A minibinder against a bacterial nitroreductase

An arginine stood out at this site on a bacterial nitroreductase, projecting from a helix close to an aspartate and a loop rich in glycine and serine. Nearby lay a surface of aliphatic and aromatic side chains. The binder was a three-helix protein of 67 residues.

Target sequence: MATNDREQMVKPDFMSEEDWEGLKGATASLERIRGDAKADVARYLANPEGWSTGKGSPSGLPTLLLTMVGRKSGKEHTTPLVFLQDGDNMVVVASLAGYDAAPAWYLNVMATPECWVQCDHKRMPAIARDASPEERATLWPRLVAMFPTWGYFQSQTDRPFGIVILTPTASA

Starting binder sequence: DDDDERLVRRAFPDFYRRFMSNLSEFRRAARREVEDAGDDDDETRERKVRALLLKRLLEGLKILIFQ

All structures and effects on binding were computed, so they are presumably sensible estimates, but none was measured.

In the starting model, the binder's first helix rested near target G22 and L23, and its second followed the target loop from K55 to L61. The third met target D40 and R43, then ended in a hydrophobic stretch and a terminal glutamine. Each variant was made from the best design so far, called the parent.

The first variant changed F to M at position 12, F to S at position 15 and I to V at position 63. F12 had touched target L23 and T149, F15 target S59, and I63 target P80. The result was a large predicted loss, and the binder could not be placed reliably. Removing two rings and a methyl group may have thinned the packing too far.

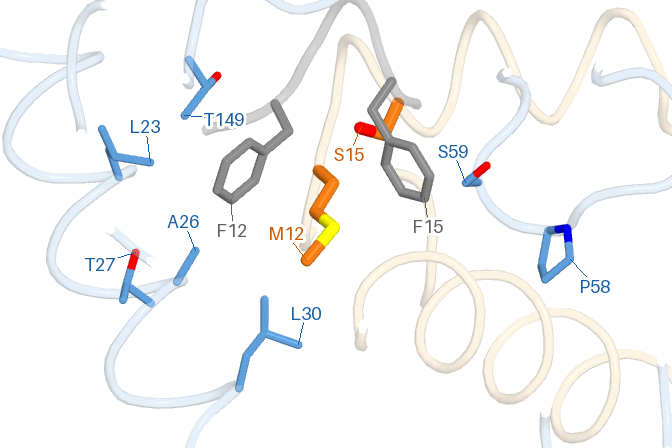
Changes F to M at position 12 and F to S at position 15, laid onto the parent's pose, with old side chains gray, new ones orange and target residues, including L23, S59 and T149, blue. Dashes in these pictures mark polar contacts in a single prediction; the text counts only contacts that most of the models share.

Changing F to A at position 26 removed a ring that lay against target S57 and P58. Predicted binding held about level. The alanine made no lasting contact and binder N22 left target K55, but binder L64 gained contacts with target L61 and W150, which perhaps compensated. The parent was kept.

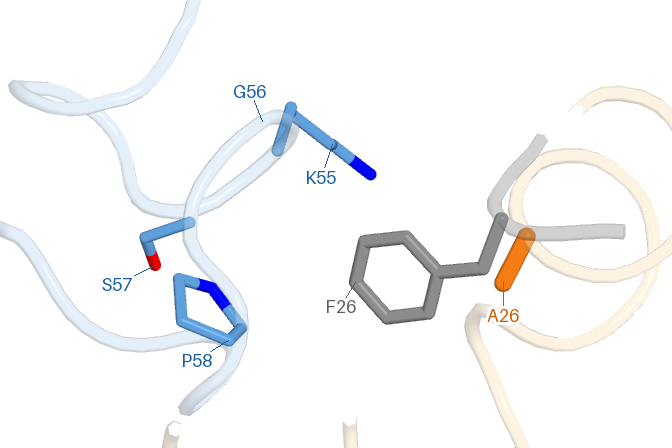
F to A at position 26, beside target K55 through P58.

Next came I to R at position 65. The isoleucine had nestled among target L30, A97 and F153, sharing a backbone hydrogen bond with A97. A large predicted loss followed, with no dependable docking. This nonpolar patch probably could not accommodate a long, charged side chain.

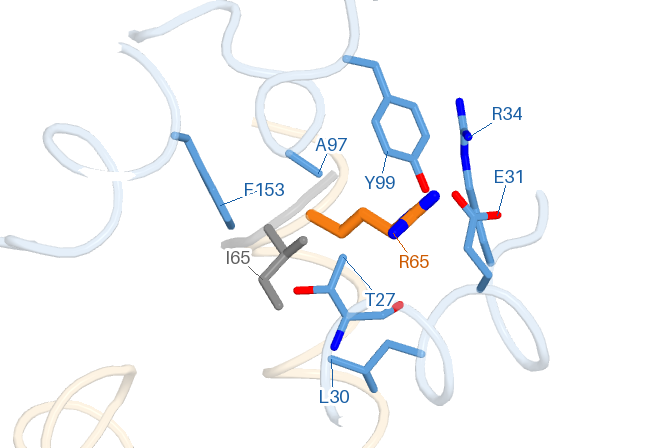
I to R at position 65, laid onto the parent's pose near target L30, A97 and F153.

One variant combined N to D at position 22, L to M at position 58 and L to T at position 64. On the target, the asparagine had touched K55, the first leucine L30 and I33, and the second S59, V82 and F147. The predicted loss was large and the binding geometry uncertain. A small polar threonine may have suited the leucine's surroundings poorly, though its effect was not isolated.

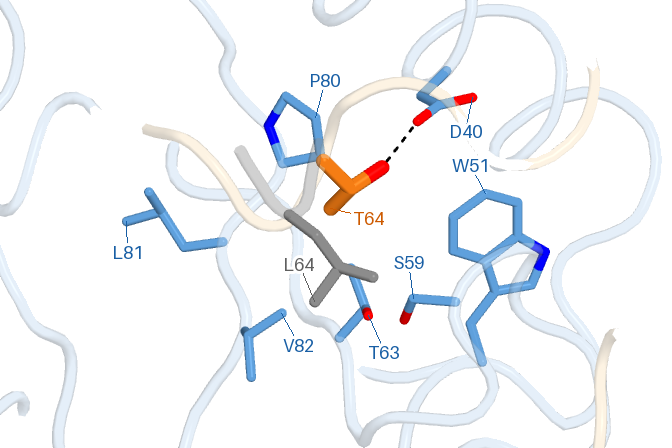
L to T at position 64, with target S59, P80 and V82.

At the binder's tip, Q was changed to V at position 67. The glutamine had rested on target L81, V82 and W150. Its side chain hydrogen bonded to the target backbone at V82 and V93, and its main chain did so at S95 and L96. This single change gave a large predicted loss and no settled binding mode. Valine is short and lacks an amide, so the missing side-chain hydrogen bonds were the likely reason.

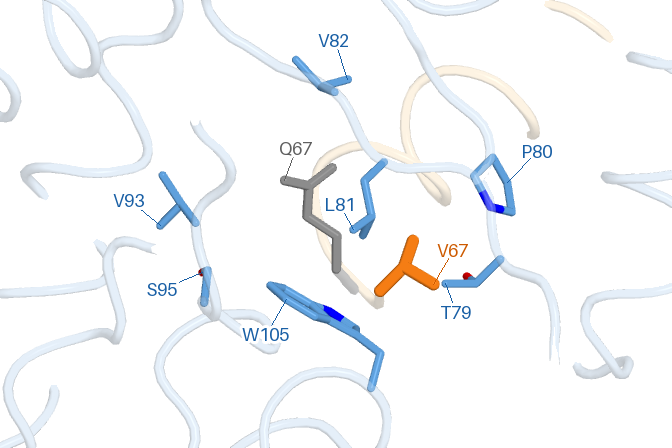
Q to V at position 67, with target L81, V82, V93 and S95.

Another variant changed R to N at position 56, G to E at position 60 and L to F at position 64. Binder R56 had lain against target R43 and P58, binder G60 had grazed target P58 and S59, and binder L64 had met target S59, V82 and F147. This brought a large predicted loss and no trustworthy placement. Crowding by the larger side chains at positions 60 and 64 was one plausible cause.

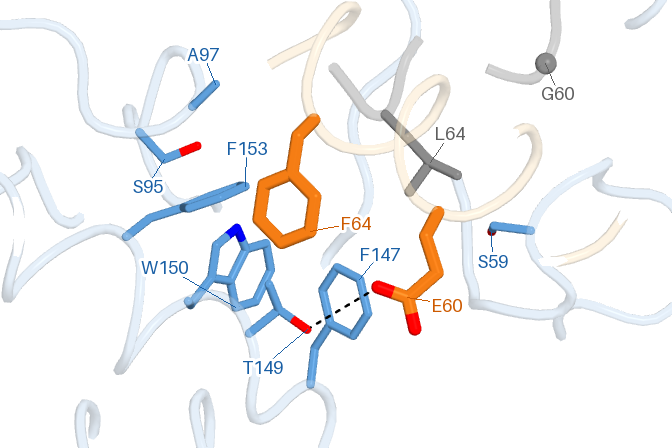
L to F at position 64 and G to E at position 60, with target S59, F147 and W150.

Changing R to H at position 56 replaced an arginine that touched target P58 and held its positive charge close to that of target R43. There was no clear predicted gain or loss, and the parent stayed. The histidine only brushed those residues, while binder K62 gained a hydrogen bond to the backbone of target D36. Relief from repulsion may have been offset by poorer packing.

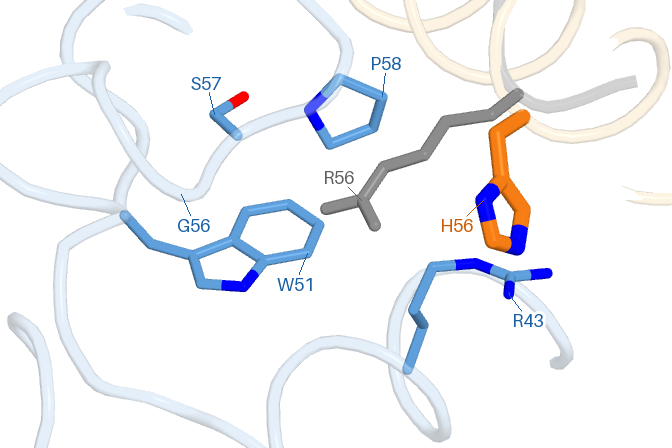
R to H at position 56, near target R43 and P58.

The next variant changed F to Y at position 12, L to F at position 58 and Q to R at position 67. F12 had touched target L23 and T149, L58 target L30 and I33, and Q67 the target backbone at V82 and V93. A large predicted loss resulted, leaving the pose in doubt. All three replacements were bulkier, though the earlier valine suggested that losing the glutamine could have been enough.

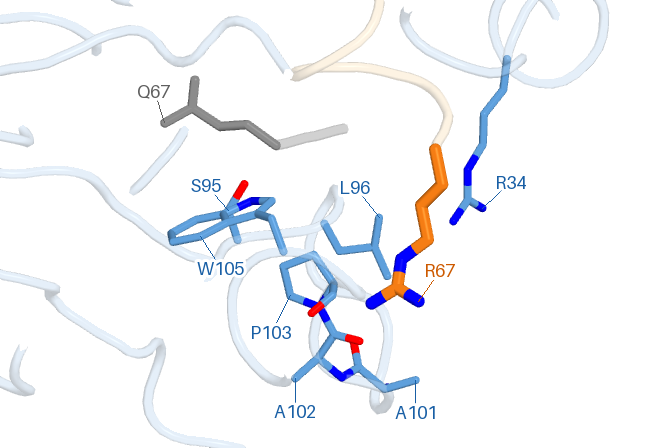
Q to R at position 67, laid onto the parent's pose near target R34, S95 and W105.

Then came R to W at position 10, F to L at position 12 and Q to M at position 67. R10 had skimmed target E18 and D19, F12 had lain on target L23 and T149, and Q67 had bonded to the target's strands. The predicted loss was large, with no reliable contacts to inspect. Methionine approaches glutamine in length but cannot reproduce its amide hydrogen bonds, which may have contributed.

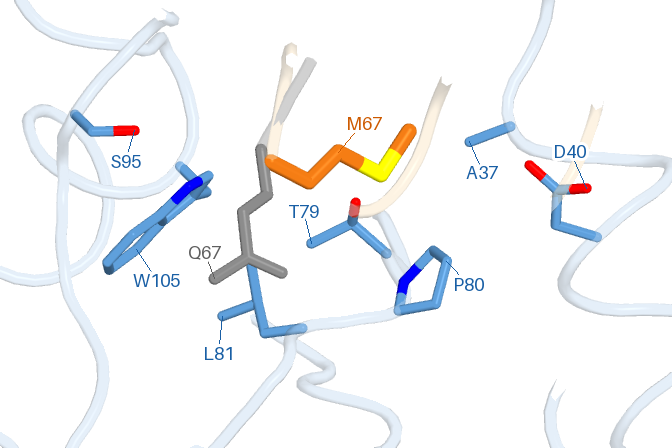
Q to M at position 67, with target P80, L81, S95 and W105.

A related variant changed R to L at position 10, E to Q at position 25 and Q to L at position 67. R10 had made only glancing contact with target E18 and D19, as had E25 with target K55, whereas Q67 sat against target L81, V82 and W150. It suffered a large predicted loss and lacked a credible pose. Replacing the well-connected amide with a hydrocarbon seemed the likeliest cause.

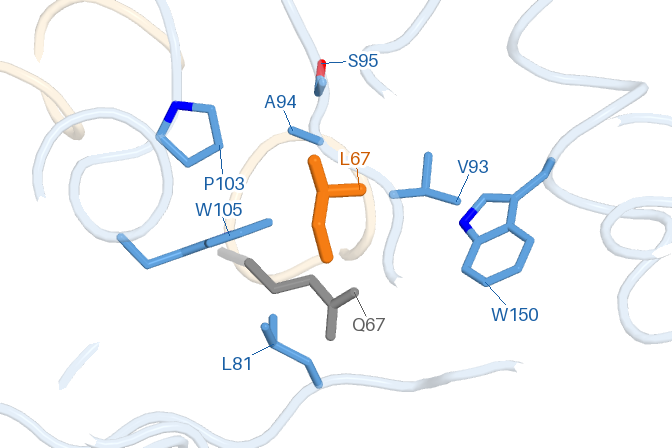
Q to L at position 67, with target L81, V93 and W150.

Changing R to Y at position 56 again removed the arginine beside target R43 and P58. This gave a predicted gain, and the variant became the parent. The tyrosine lay against R43 and hydrogen bonded to it, while binder K62 bonded to the backbone of target D36 and binder F66 reached target I33. Tyrosine probably relieved the repulsion while keeping the close contact that histidine had given up.

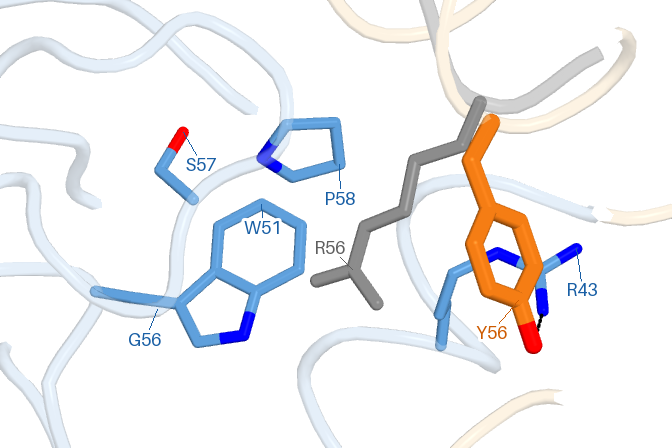
R to Y at position 56, near target R43, W51 and P58.

With Y56 in place, E was changed to R at position 25, where the glutamate had grazed target K55 and G56. Predicted binding was essentially unchanged, and the parent was retained. The arginine settled against both residues, but the hydrogen bonds from binder Y56 and K62 disappeared, as did the contact of binder F66 with target I33. These effects may have cancelled.

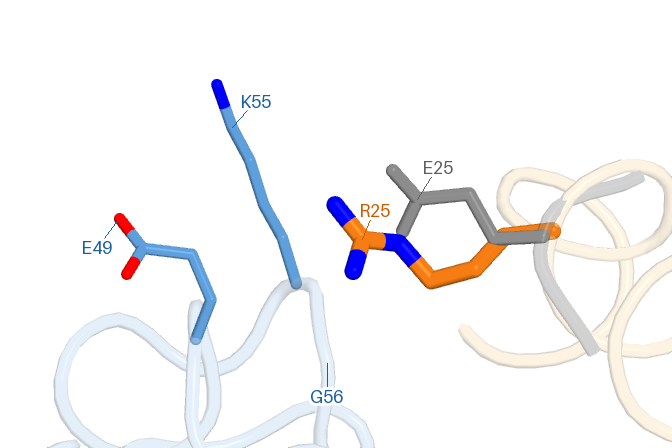
E to R at position 25, beside target E49, K55 and G56.

Another variant changed R to T at position 18, F to N at position 26 and G to Y at position 60. All three faced the target's glycine-rich loop, the arginine at G60 and L61, the phenylalanine at S57 and P58, and the glycine lightly at P58 and S59. The outcome was a large predicted loss, with no convincing placement. Since alanine had been tolerated at position 26, suspicion fell more on the lost arginine or the bulky tyrosine.

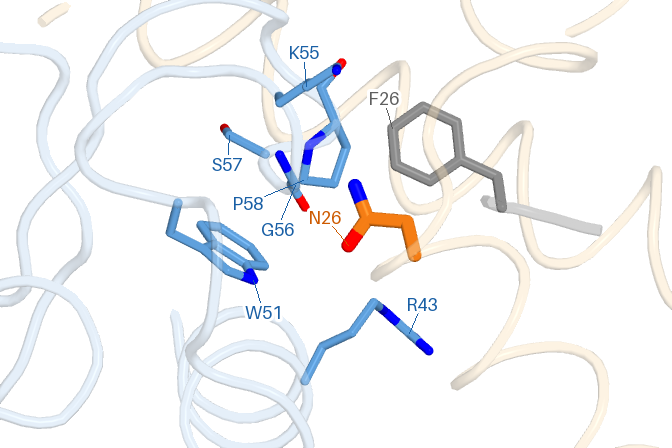
F to N at position 26, laid onto the parent's pose near target S57 and P58.

Next, A to Y at position 11 accompanied R to F at position 18 and Q to H at position 67. A11 had brushed target G22, L23 and A26, R18 had rested on target G60 and L61, and Q67 had bonded to target V82 and V93. A large predicted loss ensued, and the geometry was unresolved. Any of the three rings may have fitted badly, and histidine probably could not mimic the glutamine's bonds.

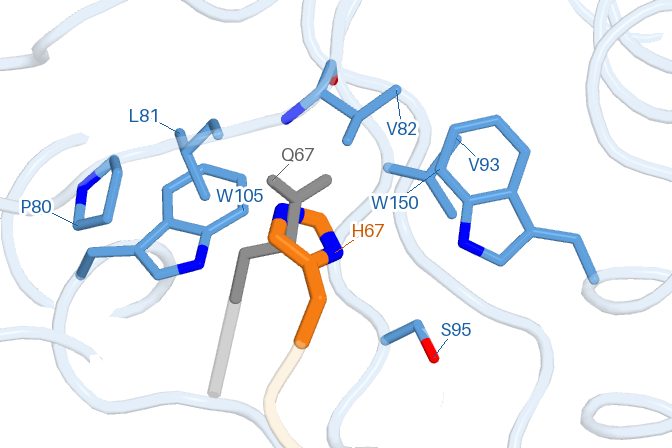
Q to H at position 67, with target V82, V93 and S95.

One variant joined L to A at position 7, E to R at position 25 and D to A at position 36. In the parent, L7 touched target A26 and L30, E25 skimmed target K55 and G56, and binder D36 had no lasting target contact. A predicted gain made this the new parent. A7 lay on target G22, binder A36 stayed clear of the target, and R25 touched target G56 and hydrogen bonded to the backbone of target N47 and E49. Binder A11, F26 and I65 gained contacts, although binder D4 lost a salt bridge to target R32, Y56 its hydrogen bond, and L58 its contact with target I33. Because R25 alone had been neutral, the alanines probably mattered too, perhaps by letting the binder settle differently.

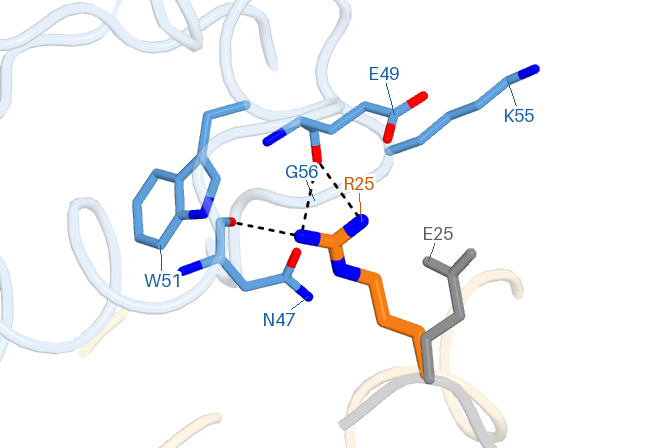
E to R at position 25, with target N47, E49 and G56.

Changing R to E at position 18 reversed the charge of a side chain lying on target G60 and L61. The predicted loss was large, and no pose could be trusted. Glutamate may have been too short or electrostatically unsuitable, but the arginine had formed no salt bridge with the target, so its contacts did not fully explain the result.

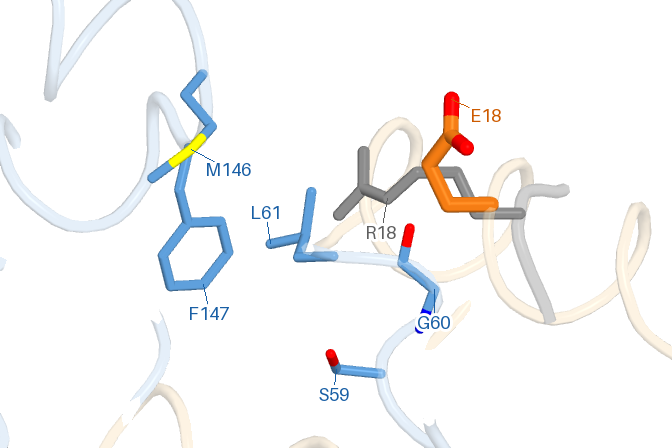
R to E at position 18, with target G60, L61 and M146.

The best design carried L to A at position 7, E to R at position 25, D to A at position 36 and R to Y at position 56. It showed a large predicted gain over the start, with a confidently modelled interface.

Final binder sequence: DDDDERAVRRAFPDFYRRFMSNLSRFRRAARREVEAAGDDDDETRERKVRALLLKYLLEGLKILIFQ

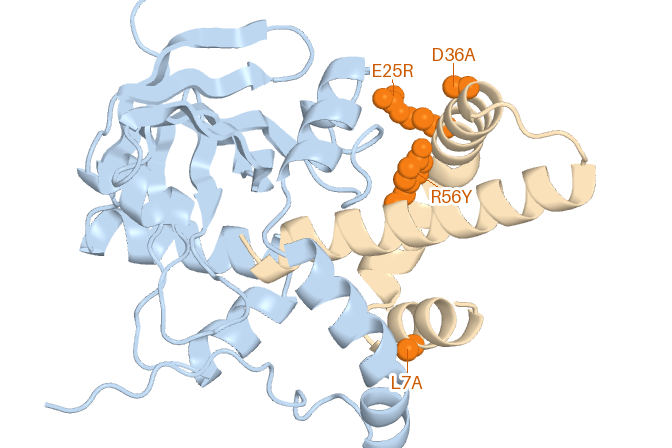
The final complex, with the target pale blue, the binder pale orange and side chains that differ from the start as orange spheres.

The predictions favored a binder anchored by its C-terminal end. They called for glutamine at position 67, bonding to the target backbone at V82 and V93; every variant that replaced it showed a large predicted loss. They also favored a nonpolar I65 against target A97 and F153, flanked by binder L64 and F66, although L64 was changed only alongside other residues and F66 never. Opposite target R43, tyrosine at position 56 was preferred to arginine or histidine. Along the target's glycine-rich loop, binder R18 was worth keeping, F26 could give way to alanine, and R25 brought a predicted gain only in company with A7 and A36. The things to avoid were losing the terminal amide, putting arginine at position 65, reversing the charge at position 18 and, less certainly, adding bulk at binder position 60.